Biochemist: The target is a response regulator from Brevibacillus: MVKAILIDDERLALLHLKNMLEQVNLDVEVIGTFTDPLAAMHAVIEQKPDVVFADIYMPGIDGLEMGRQLKATAPEIEIVFVTGDERFVMDAFELQAFDYMMKPLGLGRLQKTMARLKKKAGPGEPNDSTATNSDCKSIHRAL

The starting nanobody, numbered sequentially along its chain, is: QVQLQESGGGLVQAGGSLRLSCAASGNTFSSRSYGWYRQAPGKEREFVAAILSGGITAYADSVKGRFTISRDNAKNTVYLQMNSLKPEDTAVYYCASSPDRYWGQGTQVTVSS

Here is the predicted structure of the unmutated complex.
């Protein structure tokens, strides 16, 4: 189960991302959504999610600086930027963000990111060519 | 673990072109992001270009319009096409991976005036 915290100062962006993550249904649990970056940072430190999805432009806190602080103190937490601004791709690469996704998000783009996150989280199995994700056994087993 | 091996460096006259290659080991290539850095003698290593796993790219201002980063997931290889080379592009060029930053050993590029 991949535990995710979502951070964006726009509530509609948070709802959209949460709905999309629930649609990919790759054993992802959204354990928090935050419009306030300071509250989000406290929750990330306390709850230690597997991944943080964050916008870069937020009032009061630079999402890139938050990402740098998390990488310095809790490098096991992956960071995915979701933003309407392409100017920060270099900064995201330098801080070793897991991914950088442009708004508006496509479901397929998000699905690829989540499949990569799930792969990283399950290292005990030798990865011998379970070649495709074509056997999405029950995308809706979240009943 | 990822191992990175750069190639394609050499001596070229100003205005010329070179194509650098970075071969990556392992079966996680398509899920990783890659970049190029360079270091001239007596200077700090500086960012040149990156290509993220999703295909989005970024370039240092000093190389925009002249350099192009690309990747071939079938060959586990990242490329840096360098055009309109200038003497100030002279450096050792390093390939780097992300996340879990690994570095290649570097390849020398020398641009003569």
């Amino acid at each position: 189960m991949v535990k995710a915290i979502l951070i964006d100062d726009e509530r509609l962006a948070l709802l959209h991302l949460k709905n999309m993550l629930e649609q990919v249904n790759l054993d992802v649990e959204v354990i928090g959504t935050f419009t306030d970056p300071l509250a989000a940072m406290h929750a990330v430190i306390e709850q230690k999610p597997d991944v943080v999805f964050a916008d870069i432009y937020m009032p009061g806190i630079d999402g890139l600086e938050m990402g740098r602080q998390l990488k310095a103190t809790a490098p096991e937490i992956e960071i995915v930027f979701v933003t309407g601004d392409e100017r920060f791709v270099m900064d995201a690469f330098e801080l070793q963000a897991f991914d950088y996704m442009m708004k508006p998000l496509g479901l397929g783009r998000l699905q690829k990111t989540m499949a990569r996150l799930k792969k990283k989280a399950g290292p005990g199995e030798p990865n011998d060519s379970t070649a495709t994700n074509s056997d999405c056994k029950s995308i809706h087993r979240a009943l | 673990q990822v191992q990175l091996q750069e190639s394609g460096g050499g001596l070229v006259q100003a205005g010329g072109s070179l194509r650098l290659s970075c071969a990556a080991s392992g079966n996680t290539f398509s899920s990783r992001s890659y970049g190029w850095y360079r270091q001239a003698p007596g200077k700090e290593r500086e960012f040149v270009a990156a290509i993220l796993s999703g295909g989005i790219t970024a370039y240092a201002d000093s190389v925009k319009g002249r350099f192009t980063i690309s990747r071939d997931n079938a060959k586990n290889t990242v490329y840096l096409q360098m055009n309109s080379l200038k003497p100030e592009d002279t450096a050792v060029y390093y390939c780097a991976s992300s996340p879990d930053r690994y570095w290649g050993q570097g390849t020398q590029v020398t641009v003569s005036s």

Structural biologist: None of these binders has been made or tested; all structures and binding effects are predictions.

Biochemist: The first round changes the binder's R101→Q, in CDR3. Where does that land relative to the starting design?

Structural biologist: Below it, in predicted binding. R101 lies against the target's F93 and Q96, hydrogen-bonding to the backbone of F93 and, through its own backbone, to Q96. Glutamine only brushes Q96, probably lacking the reach to do the same job.

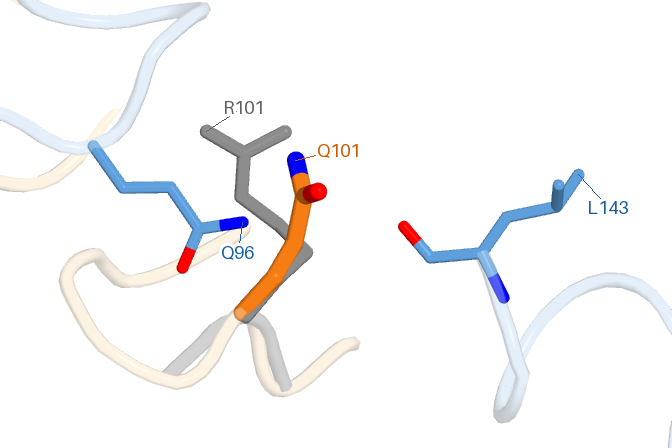
R101→Q near the target's Q96 and L143, with the old side chain gray, the new one orange and target residues blue. Dashes in these pictures mark polar contacts in a single prediction; a bond that most other predictions lack is treated as absent in the text.

Biochemist: Is G35→T, in CDR1, bad news for binding?

Structural biologist: Yes, very bad news in the prediction. G35 sits at the edge of the target's F93, and with threonine there is no reliable bound arrangement. The space left by glycine may be needed for that ring.

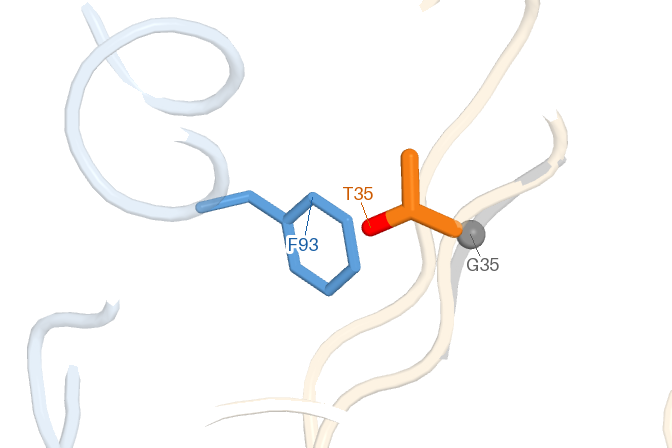
G35→T overlaid beside the target's F93.

Biochemist: How does A50→M, in CDR2, look?

Structural biologist: Very poor: predicted binding falls sharply. Alanine's methyl group rests against the target's F93, whereas the methionine variant cannot be placed with confidence. Both residues are hydrophobic, so I suspect methionine is simply too long.

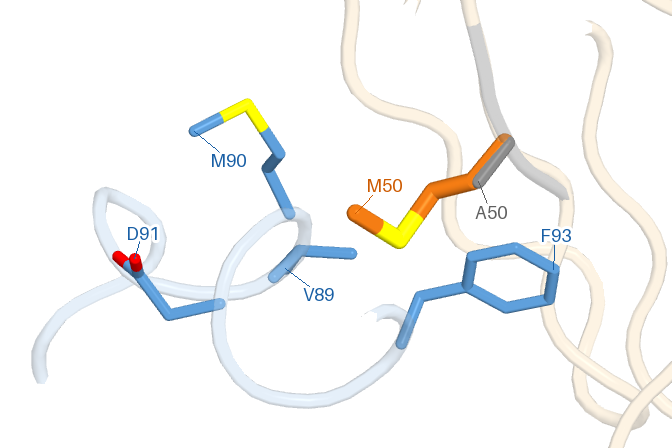
A50→M overlaid among the target's V89, M90, D91 and F93.

Biochemist: With Y34→W in CDR1, would the binder hold on more firmly?

Structural biologist: No, about as firmly as before, by the prediction. Either aromatic residue only grazes the target's F93, so the larger ring adds nothing evident to the interface.

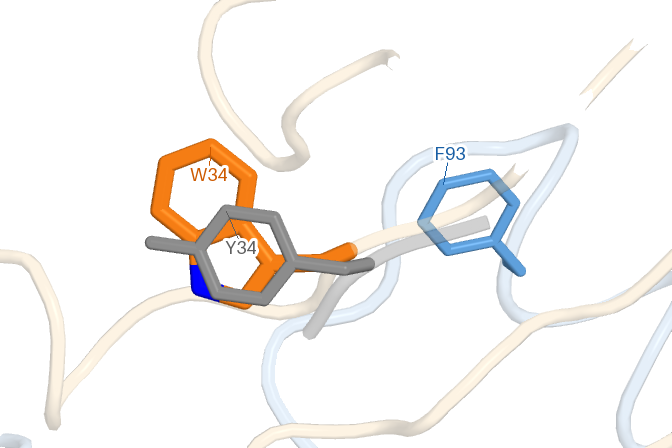
Y34→W near the target's F93.

Biochemist: Tell me plainly whether S97→I, in CDR3, helps or harms.

Structural biologist: It harms predicted binding badly. Serine skims the target's F93; isoleucine skims F93 and Q96, and the binder shifts. Its L52 gains contact with the target's D99, and its P99 with E94, but S98 leaves F93, and the hydrogen bonds from D100 to Q96 and from R101 to F93 disappear. A branched, hydrophobic side chain may disturb how this loop sits.

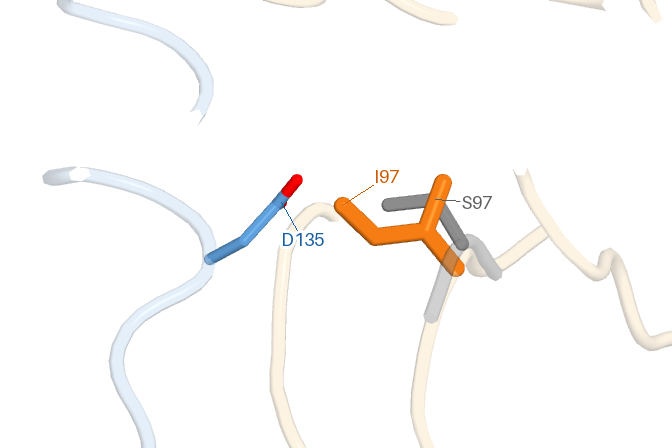
S97→I near the target's D135.

Biochemist: Is I56→T, in CDR2, favourable or unfavourable?

Structural biologist: Unfavourable, as modelled. Isoleucine nestles against the target's V89, Y100 and M102, while threonine hardly reaches V89. The binder's S53 also loses its hydrogen bond to R116. A smaller, more polar residue seems a poor match for this hydrophobic patch.

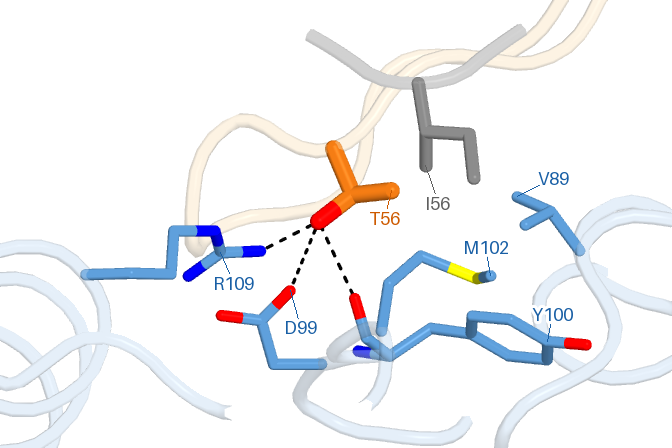
I56→T with the target's V89, Y100 and M102 among its neighbours.

Biochemist: Where does G54→D, also in CDR2, land relative to the starting design?

Structural biologist: Above it in predicted binding, so it becomes the best design so far. Glycine makes only glancing contact with the target's D99 and R109; aspartate forms a salt bridge with R109. That charge pair apparently outweighs the losses: the binder's L52 comes off F93, I56 comes off V89, and S53 gives up its hydrogen bond to R116.

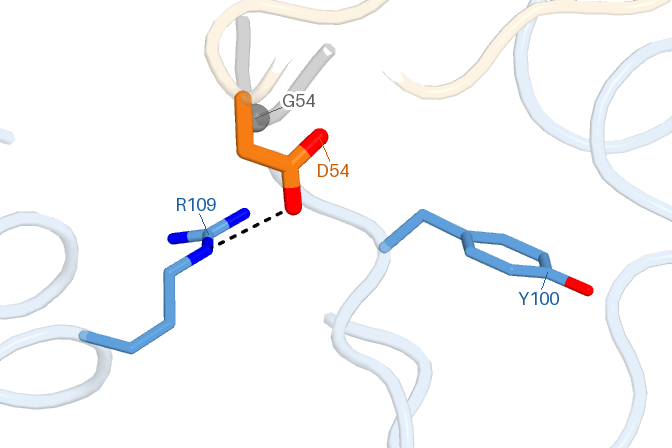
G54→D near the target's Y100 and R109.

Biochemist: Keeping D54, is G35→E bad news?

Structural biologist: Yes, the predicted loss is large. Glycine's light touch on the target's F93 gives way to no dependable model of the complex. Neutral threonine and charged glutamate both fare badly, which suggests a shortage of room more than a problem of charge.

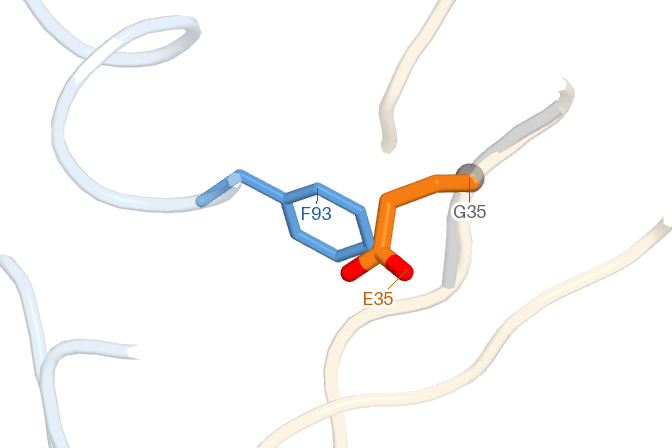
G35→E overlaid next to the target's F93.

Biochemist: How does L52→F, in CDR2, look for binding?

Structural biologist: Unremarkable, with predicted binding about unchanged. Leucine contacts the target's V89 and Y100; phenylalanine adds A92, F93, F98 and D99. The binder shifts, restoring the S53 hydrogen bond to R116 and the I56 contact with V89, and its D100 forms a salt bridge with K120. The contacts don't explain why all this brings no gain. Leucine stays.

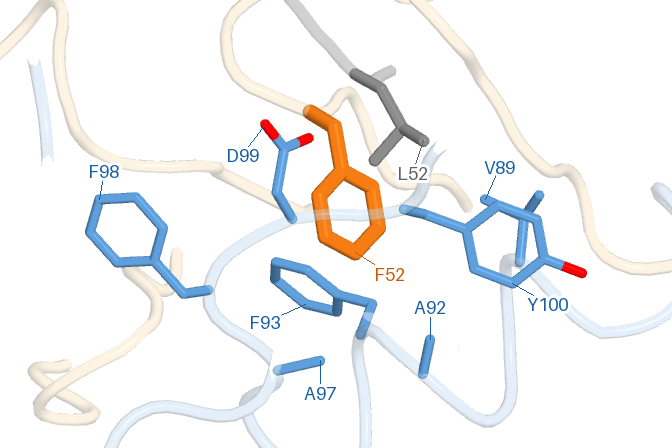
L52→F among the target's V89, A92, F93, F98, D99 and Y100.

Biochemist: Would S31→E, in CDR1, give a firmer hold?

Structural biologist: Yes, a firmer one is predicted, and this is now the best design so far. Like serine, glutamate lies against the target's R116 and hydrogen-bonds to it through the backbone, so the contacts alone don't account for the gain. A negative charge near the target's positive R116 and K119 is a plausible reason.

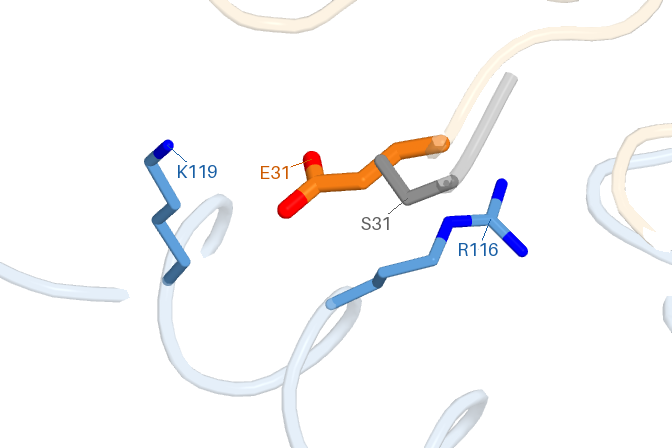
S31→E near the target's R116 and K119.

Biochemist: With E31 and D54 in place, does R101→T help or harm?

Structural biologist: It does great harm to predicted binding. Threonine keeps the backbone hydrogen bond to the target's Q96 and adds another to that residue, but loses arginine's bond to the F93 backbone. The binder's F47 also parts from E94, and A58 from M90. Both replacements for arginine lose that F93 bond, so it probably matters.

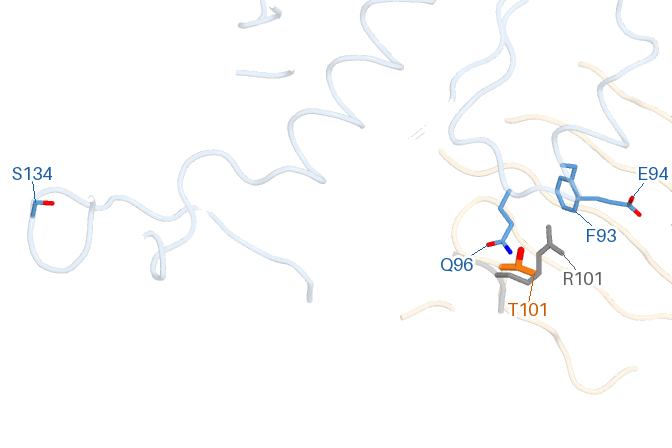
R101→T near the target's F93, E94 and Q96.

Biochemist: Is L52→D favourable or unfavourable?

Structural biologist: Strongly unfavourable in the prediction. Leucine covers the target's V89 and Y100, while the aspartate variant finds no convincing position. Burying a carboxylate against those residues would likely mean shedding water with little in return.

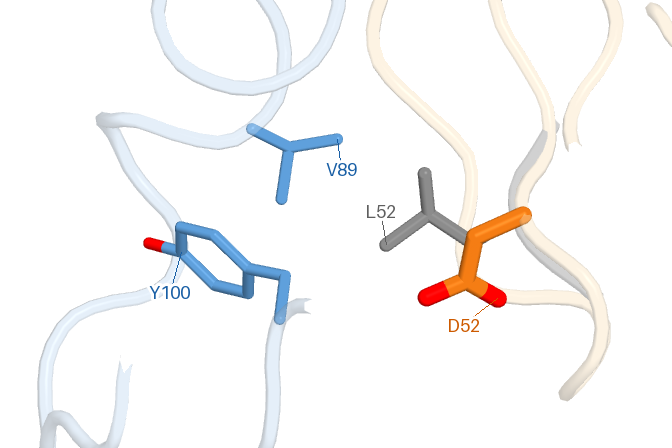
L52→D overlaid beside the target's V89 and Y100.

Biochemist: Where does L52→K land relative to the best design so far?

Structural biologist: Far below it in predicted binding. Again, leucine's contact with the target's V89 and Y100 gives way to an uncertain complex. With phenylalanine tolerated and neither charge accepted, this position appears to need a hydrophobic side chain.

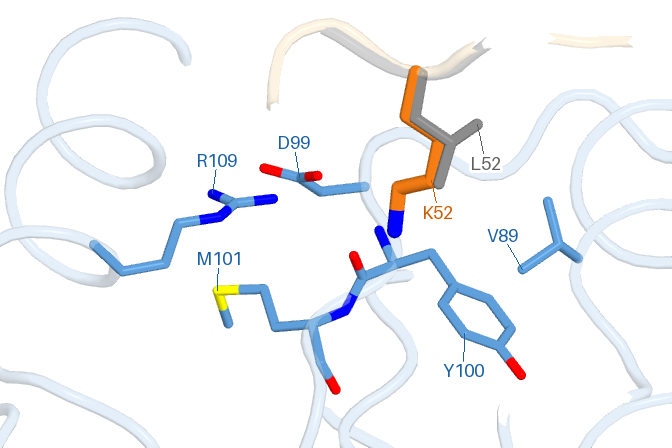
L52→K overlaid among target residues including V89, D99 and Y100.

Biochemist: Is S98→Y, in CDR3, bad news?

Structural biologist: Yes, expected binding drops steeply. The small serine fits against the target's F93, and no trustworthy bound structure emerges with tyrosine. Aromatic rings can stack well, but there may be no space for another here.

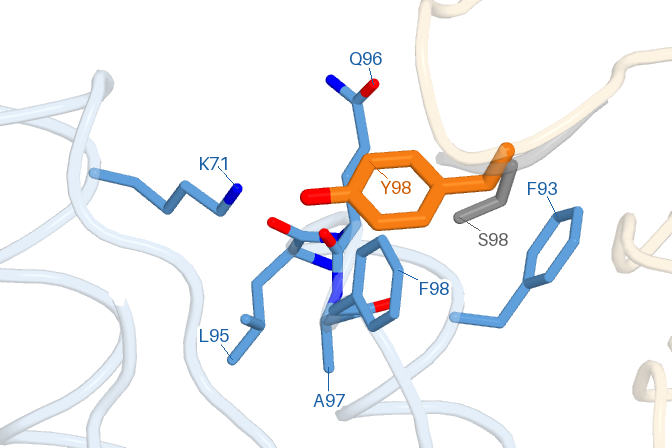
S98→Y overlaid among target residues including F93, Q96 and F98.

Biochemist: How does S97→Q look?

Structural biologist: Unremarkable: modelled binding is about the same, and serine stays. Glutamine, like serine, just grazes the target's F93, while a backbone hydrogen bond to Q96 passes from the binder's R101 to its P99. Size alone therefore seems not to explain the isoleucine result; branching or hydrophobicity is a likelier cause.

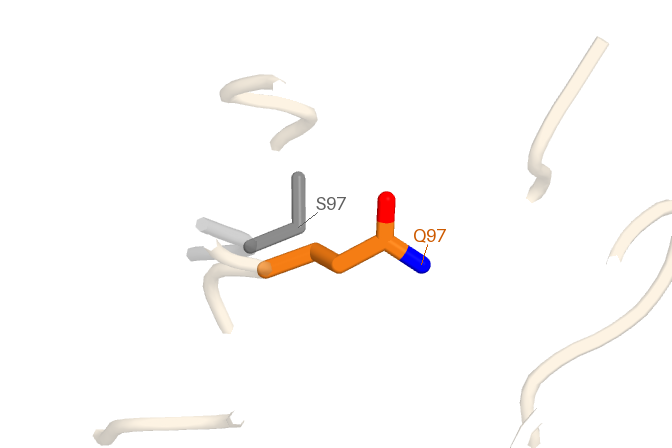
S97→Q, with no target residue near enough to be drawn.

Biochemist: With Y34→T, would the binder hold on more firmly?

Structural biologist: No, less firmly, according to the prediction. Both residues have only marginal contact with the target's F93, but the binder's F47 loses touch with E94. Since tryptophan is tolerated, a large aromatic residue here may support the nanobody's own binding surface.

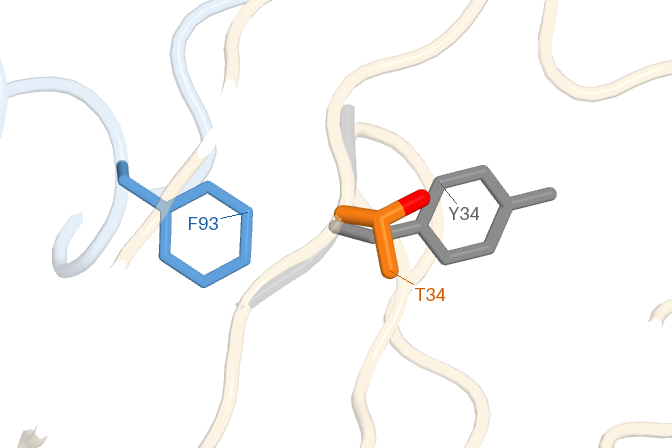
Y34→T near the target's F93.

Biochemist: Tell me whether T28→R, in CDR1, helps or harms.

Structural biologist: It helps predicted binding, giving a new best design so far. Threonine scarcely meets the target's K119, whereas arginine lies against it, although both are positive. The binder shifts: its W103 gains contact with L143, and P99 takes over the backbone hydrogen bond to Q96 from R101. The gain may come from the added packing and the repositioning, since the like charges cannot explain it.

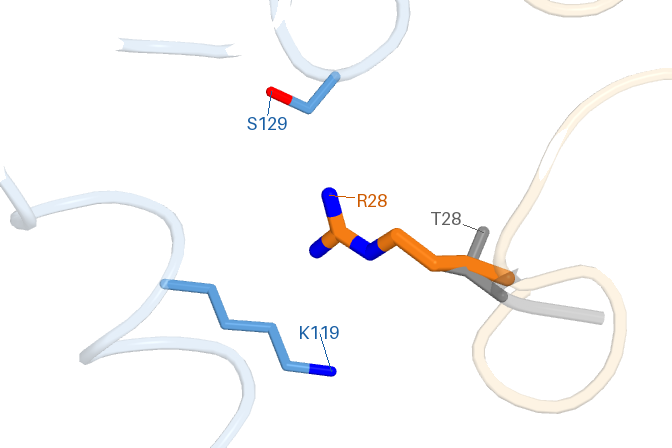
T28→R near the target's K119 and S129.

Biochemist: Carrying R28 forward too, is S98→K favourable or unfavourable?

Structural biologist: Very unfavourable, as computed. Serine sits against the target's F93, but with lysine the binder has no well-defined place. Tyrosine and lysine differ in chemistry yet are both much larger than serine, which points to crowding.

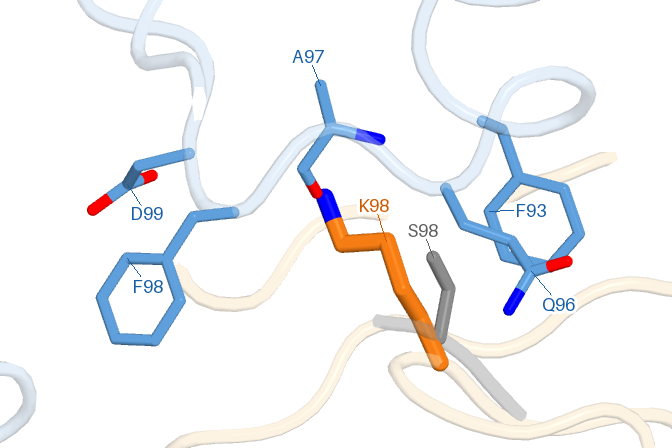
S98→K overlaid among target residues including F93, Q96, F98 and D99.

Biochemist: Which design is best overall?

Structural biologist: The one combining T28→R, S31→E and G54→D. It is predicted to bind far better than the starting design, with a confidently modelled interface in which its E31 also forms a salt bridge with the target's K119.

Its sequence is: QVQLQESGGGLVQAGGSLRLSCAASGNRFSERSYGWYRQAPGKEREFVAAILSDGITAYADSVKGRFTISRDNAKNTVYLQMNSLKPEDTAVYYCASSPDRYWGQGTQVTVSS

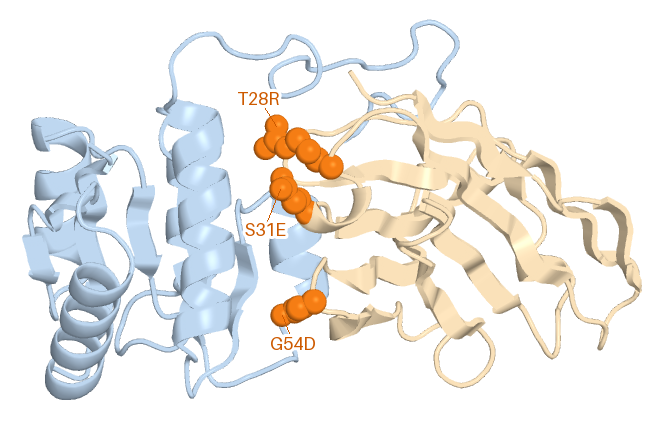
The whole final complex, with the target pale blue, the binder pale orange and the changed side chains as orange spheres.

Biochemist: What does this target want from a binder?

Structural biologist: The predictions favour a close fit around the target's F93, supplied by the binder's S33, Y37, A50 and S98. Positions 35, 50 and 98 do best kept small, and R101 is worth preserving for its hydrogen bond to the F93 backbone and its contact with Q96.

Next to that, the target's V89, M90 and Y100 favour hydrophobic partners: leucine or phenylalanine at binder position 52, with F47 and A58 alongside. Isoleucine is preferred to threonine at 56, and an aromatic residue at 34.

The predicted gains come around this core, from acidic residues at binder positions 54 and 31, facing the target's R109, R116 and K119, and from arginine at 28, whose benefit is harder to explain. The predictions argue against bulk at 35, 50 or 98, either charge at 52, isoleucine at 97 and a shorter side chain at 101.